# Fitting a minibinder to a Chloroflexota Nudix hydrolase

A tryptophan sits on a strand of the target, a Nudix hydrolase domain-containing protein from Chloroflexota, near a proline-containing stretch and a helix bearing histidine and arginine. The binder is a 74-residue, three-helix protein. All structures and binding effects here are inferred by computation, and none is observed experimentally.

Target: MPQRDIRYQAAIVRDHHVLLVKVYDRTNGHQFWIFPGGGREPDEDAEACVRREVHEETSLTVIVERLLWVTPDIPEGGYTWLHTYLCRVVTGEARPGSDPDDAHDELATIRDVAWFDLRDPAQWNPELAAAKATPPLLHQLRSLLGYAS

Starting binder: MSESERAASSFERFMEVLEEMAKEVKESGLSPKEVFEKNKGELRKVFQDFYGDAGEEFSDEHLFRYLESYLRSQ

A model of the two together, with the target as the first chain:
């Protein structure tokens, strides 16, 4: 099955924490923590996509600072590549998006948002620690931002 | 080496392996599938180094899609 090509996603960092969203996938009943993000709309550039997806999923307005990496998605992730951007909060309080029409994936819903402390992975909740794709990217983020020493 | 440093190094190696495979496709006359079959063990290993146990159950067909996508983007 052809997958969507690129997921544009945000590493939103504030006060030593990164924001993740918990997604419920109605096609298989699985829940997992992931960076907020999704696929581009027609005529949308990558940074506009990131800002839109973040707002839809978390209620935050952010600015995109820079592209951090291009990494492969896992097979179950639904994309081929993940493009992860460093973002900073401009305004808002993080909470799950409430408008179904703003959801980026018709068969998935945002169930929760939470800030995770980059300084201490041992304190991450068990659901995050057990996720397949997100912890490697979080460890990559920790290394980049100087938390992994 | 910390877990975070190991993950970053493994991803860089994953992309290097794809680049080397794409170069071989262009230079050798072999098909992308043939080049993949020759090199898929290394590609799988560095993918598994990045994703840990989560990367152990990737099908060859899925891994091959990374090479196809990479070639398409050239």
């Amino acid at each position: 099955m052809p997958q969507r090509d690129i997921r544009y996603q945000a590493a939103i960092v504030r006060d030593h924490h990164v924001l993740l969203v918990k997604v419920y996938d109605r096609t298989n009943g699985h829940q997992f923590w992931i960076f907020p993000g999704g696929g581009r709309e027609p005529d949308e550039d990558a940074e506009a996509c990131v800002r839109r997806e973040v707002h839809e999923e978390t209620s935050l307005t952010v600015i995109v600072e820079r592209l951090l990496w291009v990494t492969p998605d896992i097979p179950e992730g639904g994309y081929t590549w993940l493009h992860t951007y460093l973002c900073r909060v401009v305004t808002g309080e993080a909470r799950p998006g409430s408008d179904p029409d703003d959801a980026h994936d018709e068969l998935a819903t945002i169930r929760d948002v939470a800030w995770f402390d980059l300084r201490d992975p041992a304190q991450w909740n068990p659901e995050l620690a057990a996720a397949k794709a997100t912890p490697p990217l979080l460890h990559q983020l920790r290394s980049l931002l100087g938390y992994a020493s | 080496m910390s877990e975070s440093e190991r993950a970053a190094s493994s991803f860089e190696r994953f992309m290097e392996v794809l680049e080397e495979m794409a170069k071989e496709v262009k230079e050798s006359g072999l098909s992308p599938k043939e080049v993949f079959e020759k090199n898929k063990g290394e590609l799988r290993k560095v993918f598994q180094d990045f994703y840990g146990d989560a990367g152990e159950e990737f099908s060859d067909e899925h891994l091959f899609r990374y090479l196809e996508s990479y070639l398409r983007s050239q």

Every change is made in the binder. Each design is built on and compared with the incumbent, the best design so far.

## 1. What does Phe11Asn/Phe47Tyr do?

Predicted binding is much stronger, and this design becomes the incumbent. Both phenylalanines only packed, against target Thr71 and Pro72 respectively. Their replacements keep that packing and add hydrogen bonds to the target backbone, Asn11 at Val70 and Tyr47 at Asp73. Satisfying exposed backbone groups probably helps, though the credit cannot be divided.

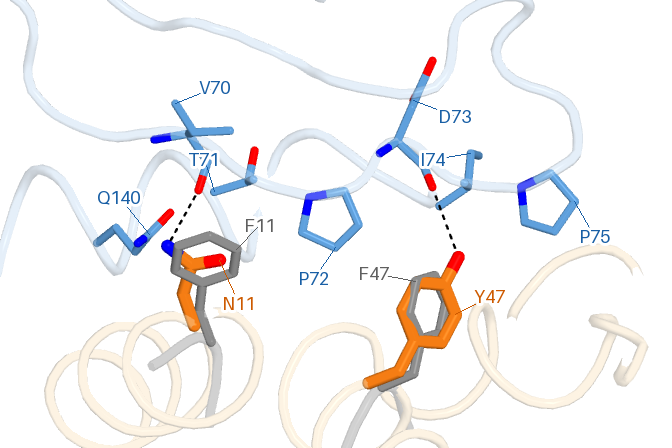
Phe11Asn/Phe47Tyr near target Val70 to Pro75 and Gln140, with old side chains gray, new ones orange and target residues blue. These views use one predicted model apiece and draw its polar contacts as dashes; only those that persist from model to model count as bonds in the text.

## 2. How does Leu18Gly fare?

It is expected to hurt badly and is dropped. Leu18, in the first helix, rests against target Trp81, while glycine makes no lasting contact. Both newly gained backbone hydrogen bonds also disappear, suggesting that glycine loosens the helix or its packing.

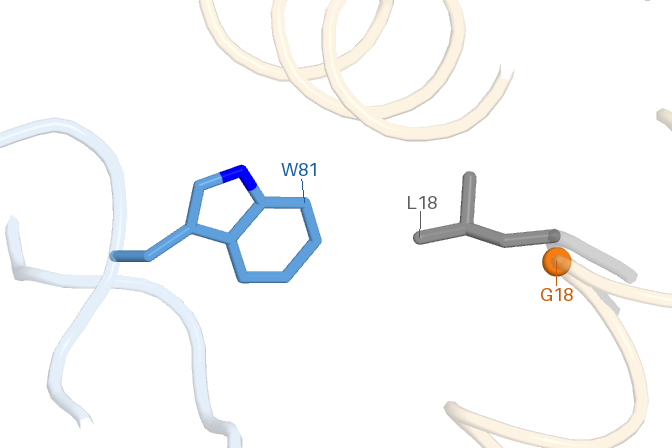
Leu18Gly beside target Trp81.

## 3. What follows from Ser4Leu?

Predicted binding is weaker, so serine stays. Near the start of the first helix, Ser4 hydrogen-bonds to target His139 and Arg142. Leucine cannot form those side-chain bonds and finds no steady partner, so this patch appears to prefer a polar group.

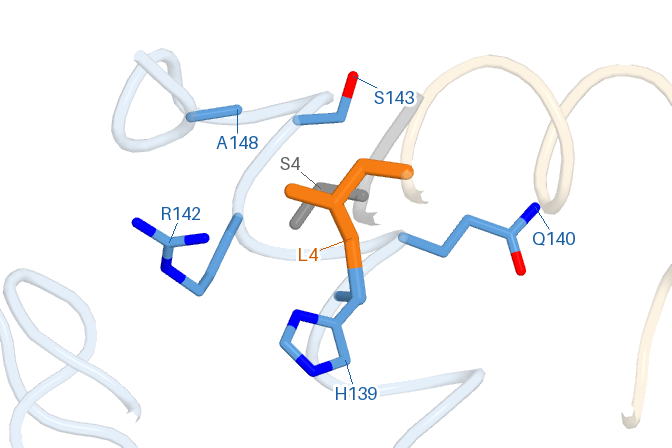
Ser4Leu near target His139, Arg142 and Ser143.

## 4. What is the effect of Glu5His/Met15Glu/Glu57Lys?

The set is expected to reduce affinity and is rejected. His5 loses a marginal touch on target Ser143, Glu15 gives up methionine's packing on target Trp81, and Lys57 brings positive charge near target Lys132. Lost hydrophobic contact and repulsion are both plausible causes.

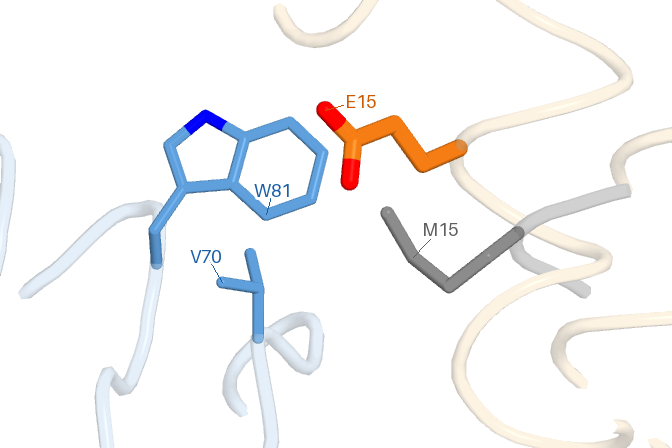
Met15Glu beside target Val70 and Trp81.

## 5. Where does Ser2Met/Tyr51Asn lead?

Predicted binding is far weaker, and the incumbent stands. The variant cannot be placed reliably on the target. Ser2 only grazed target Ala148, whereas Tyr51, in the second helix, bridged target Pro72, Ile74, Ala133 and Pro136. Losing that ring is the likelier cause, though it is not tested alone.

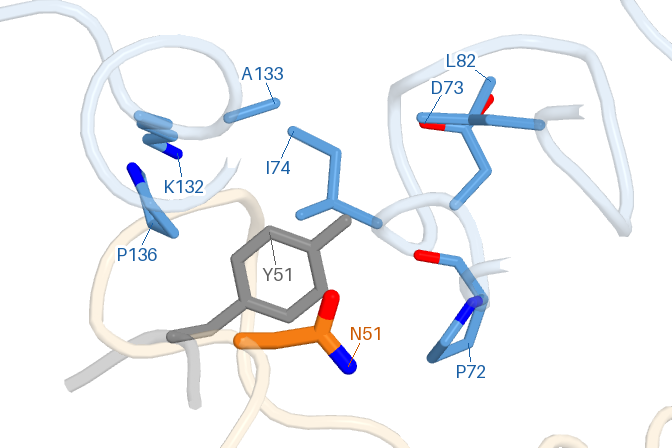
Tyr51Asn near target Pro72, Ile74 and Pro136, with the variant laid onto the earlier design's pose.

## 6. What happens with Glu3Gln?

Predicted binding is essentially unchanged, and glutamate stays. Both side chains lie against target His139, so the negative charge seems dispensable here.

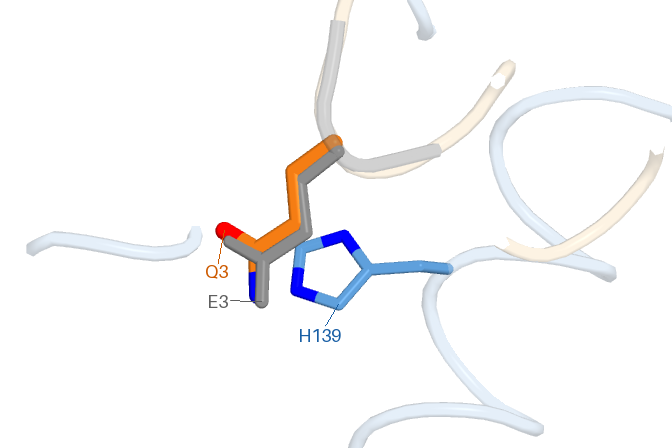
Glu3Gln beside target His139.

## 7. And with Glu3Asn?

This change is expected to hurt and is discarded. Asparagine still touches target His139, so the contacts do not explain the loss. Its shorter reach or poorer helix-forming tendency may matter.

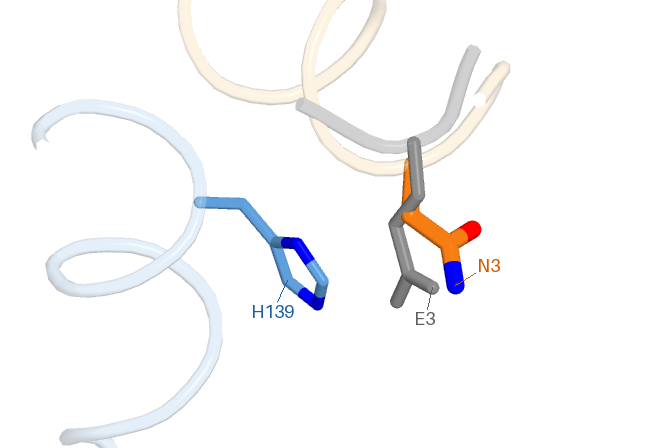
Glu3Asn beside target His139.

## 8. How does Tyr47Glu/Phe58Leu compare?

A large drop in affinity is predicted, and neither change is kept. Leu58 preserves the loop's contact with target Pro75, but Glu47 loses both the packing on target Pro72 and the backbone bond to target Asp73. That points toward position 47 without isolating it.

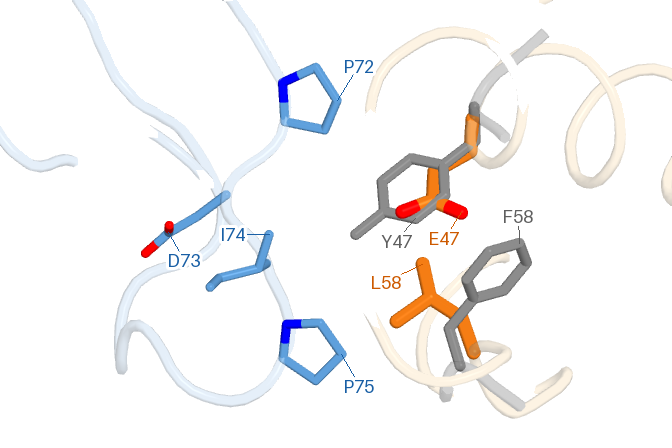
Tyr47Glu/Phe58Leu near target Pro72, Asp73, Ile74 and Pro75.

## 9. What comes of Ser4Thr/Asn11Tyr/Tyr51Arg?

The combination is expected to hurt severely and is set aside. It alters three hydrogen-bonding residues at once, whose target partners included His139, Val70 and Pro72, respectively. No trustworthy binding arrangement emerges, so blame cannot be assigned.

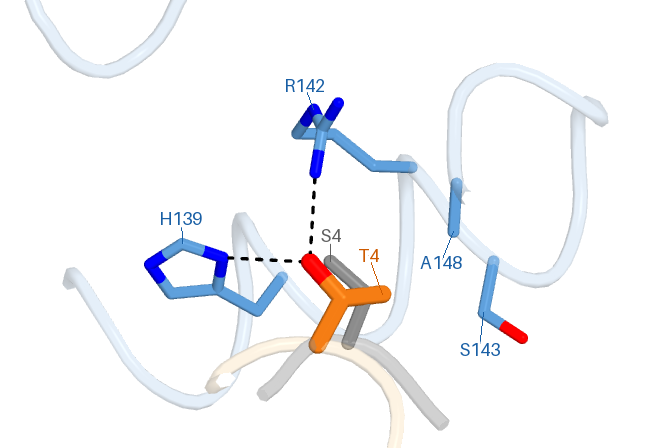
Ser4Thr near target His139, Arg142 and Ser143.

## 10. What does Ser4Asp do?

It is expected to enhance affinity, giving a new incumbent. Aspartate gives up serine's bond to the backbone of target His139 but still hydrogen-bonds to that residue, and it forms a salt bridge with target Arg142. Charge pairing probably explains the gain.

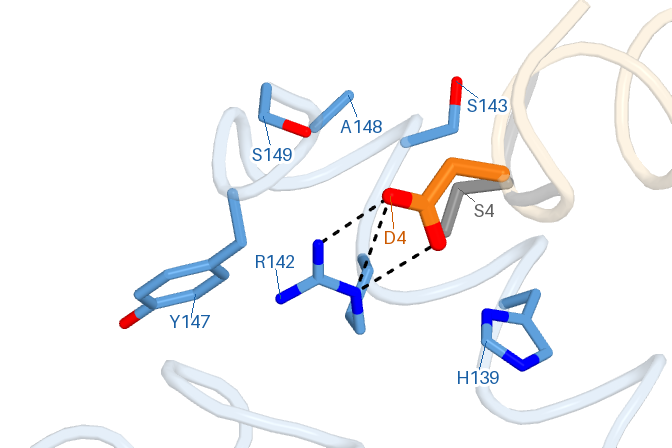
Ser4Asp near target His139, Arg142 and Ala148.

## 11. How does Ala7Val/Tyr51Trp fare?

Predicted binding stays about level, so the incumbent remains. Val7 touches the same target helix residues as alanine. Trp51 reaches additionally to target Leu137 and moves its backbone hydrogen bond from target Pro72 to Asp73. Binder Phe50 meanwhile loses target Pro136, so gains and losses may cancel.

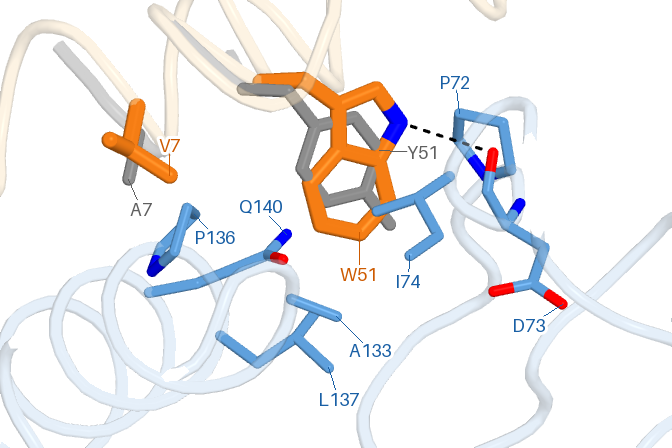
Ala7Val/Tyr51Trp near target Pro72, Asp73, Pro136 and Leu137.

## 12. What follows from Phe50Ser?

Predicted binding is much weaker, and phenylalanine is retained. Its ring spans target Thr71 and Pro136, while serine only brushes the proline. Binder Asn11 and Tyr47 also lose their backbone bonds, suggesting that the ring supports neighbouring contacts.

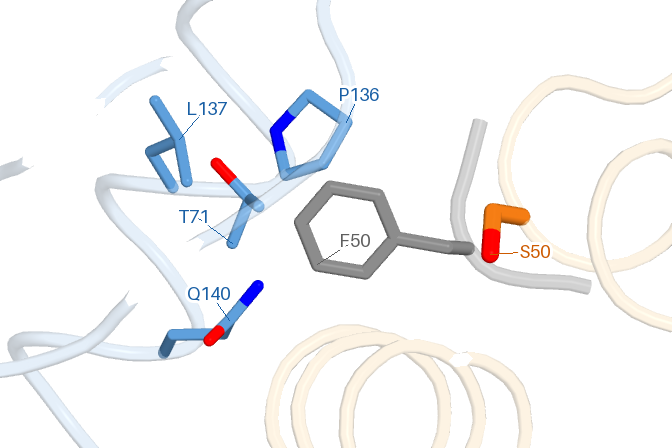
Phe50Ser near target Thr71, Pro136, Leu137 and Gln140.

## 13. What is the effect of Glu3Val/Met15Phe/Tyr51Trp?

Together they are expected to hurt, and the design is dropped. Phe15 adds target Val70 to methionine's contact with Trp81, and Trp51 extends to target Leu82 and Leu137. However, Val3 loses glutamate's hydrogen bond and packing with target His139, and binder Ala7 leaves that histidine too. These losses may outweigh the added packing.

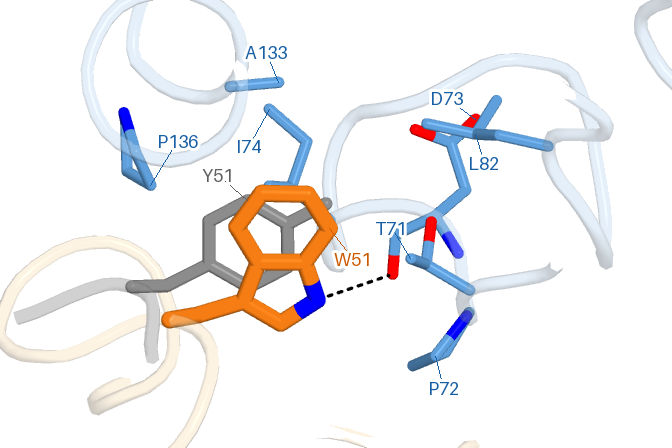
Tyr51Trp near target Pro72, Asp73, Leu82 and Pro136.

## 14. And of Met15Phe/Tyr51Trp/Gly55Ala?

This set is expected to help, and all three changes enter the incumbent. The aromatics make the same contacts as in design 13, although binder Leu18 leaves target Trp81. In the loop, Ala55 packs against target Pro75, where glycine had no stable contact. The advantage over design 13 could come from keeping Glu3, adding Ala55, or both.

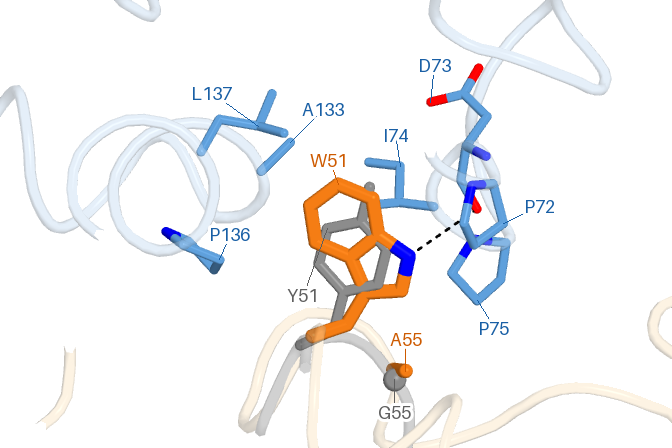
Tyr51Trp/Gly55Ala near target Asp73, Ile74, Pro75 and Pro136.

## 15. Where does Glu3Val/Ser59Thr/Arg72Glu lead?

Predicted binding is weaker, so none is adopted. Val3 still touches target His139, and binder positions 59 and 72 make no steady target contact before or after. Binder Phe50 slips off target Pro136 and Gln140, but the changed residues' contacts offer no clear explanation.

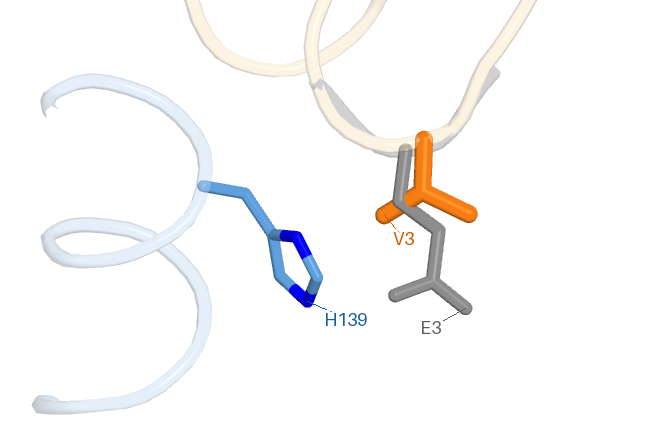
Glu3Val beside target His139.

## 16. What comes of Glu3Asp/Arg65Leu/Ser69Gln?

They are expected to reduce affinity sharply and are rejected. Asp3 stays against target His139, and Leu65 gains a contact with target Met1. Gln69, in the third helix, trades serine's hydrogen bond and packing with target Trp81 for contact with Thr80. That lost bond is one possible cause.

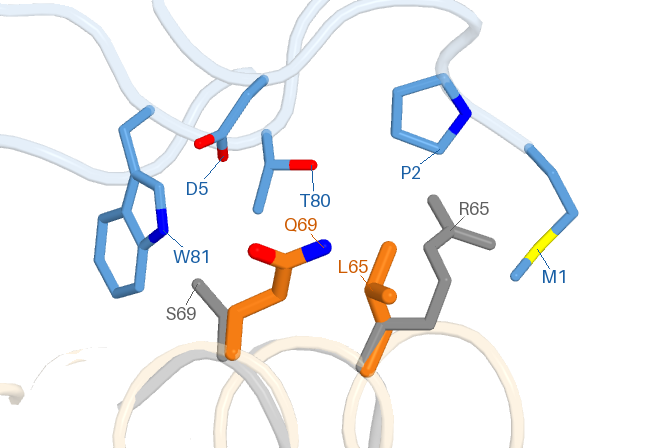
Arg65Leu/Ser69Gln near target Met1, Thr80 and Trp81.

## 17. What happens with Glu57Asn?

No appreciable effect on binding is predicted, and glutamate stays. Either loop residue only skims target Pro75, which fits a peripheral role.

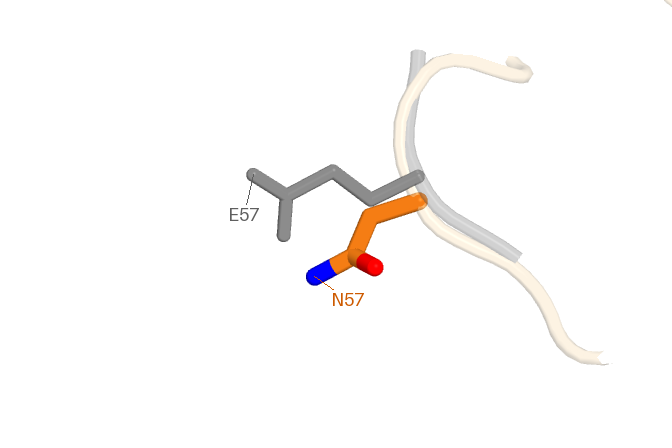
Glu57Asn, with no target residue close enough to be drawn.

## 18. How does Ala7Val/Trp51Arg compare?

Predicted binding is far weaker, and the incumbent holds. Val7 adds contact with target Pro136. Arg51 hydrogen-bonds to the backbone of target Pro72 and touches Ile74, but abandons target Leu82, Ala133, Pro136 and Leu137. Since Val7 accompanied a neutral result in design 11, the charged side chain in this hydrophobic pocket is the likelier cause.

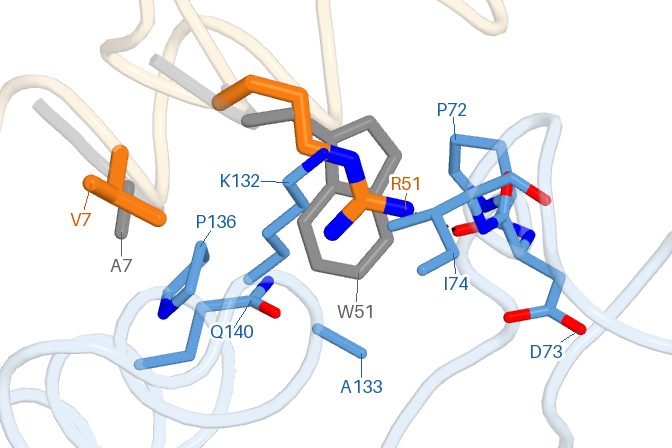
Ala7Val/Trp51Arg near target Pro72, Ile74, Ala133 and Pro136.

## 19. What does Glu3Gln/Ala8Gly/Phe14Tyr do?

The set is expected to hurt greatly and is discarded. The binder shifts position: Gln3 leaves target His139, Tyr14 exchanges target Trp81 for Thr71, and Asn11 loses its backbone bond. Glu3Gln was neutral alone, so suspicion falls on the glycine within the helix or the added hydroxyl.

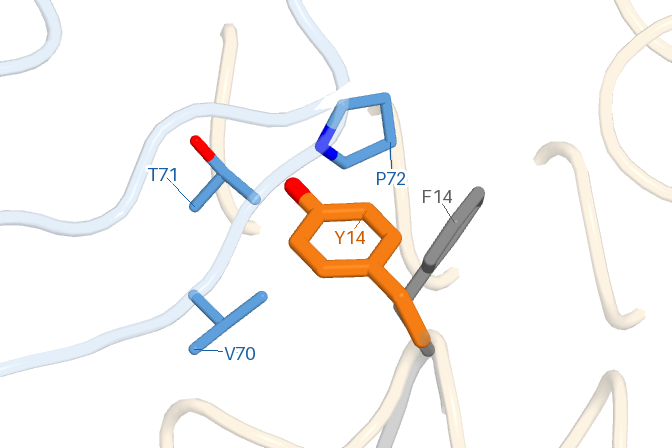
Phe14Tyr near target Val70, Thr71 and Pro72, with the old binder laid onto the new pose.

## What does this target want from a binder?

The best overall is design 14, carrying Ser4Asp/Phe11Asn/Met15Phe/Phe47Tyr/Tyr51Trp/Gly55Ala. Its interface is confidently modelled, and its predicted binding is much stronger than the starting binder's.

Final binder: MSEDERAASSNERFFEVLEEMAKEVKESGLSPKEVFEKNKGELRKVYQDFWGDAAEEFSDEHLFRYLESYLRSQ

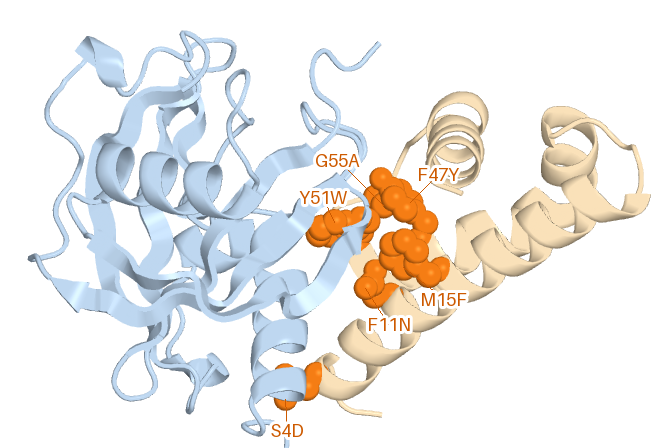
The whole final complex, with the target pale blue, the binder pale orange and side chains differing from the start shown as orange spheres.

The predictions favor an aromatic centre. Binder Phe50 and a large ring at 51, tyrosine or tryptophan, cover the surface between target Pro72 and Pro136. Binder Phe14, Phe15 and Tyr66 surround target Trp81, while Ala55, Phe58 and His62 meet target Pro75.

They also favor well-placed polar groups. Binder Asn11 bonds to the backbone of target Val70, and Tyr47, Trp51 and Tyr66 to that of target Asp73. Small Ser69 bonds to target Trp81, and acidic Asp4 pairs with target Arg142. Glutamate or glutamine suits binder position 3, beside target His139.

The predictions argue against glycine at binder position 18, leucine at 4, asparagine at 3 and serine at 50. Less certainly, because other changes came with them, they disfavor replacing the rings at 47 and 51 with non-aromatic polar residues, placing glutamate at 15 or lysine at 57, and lengthening Ser69.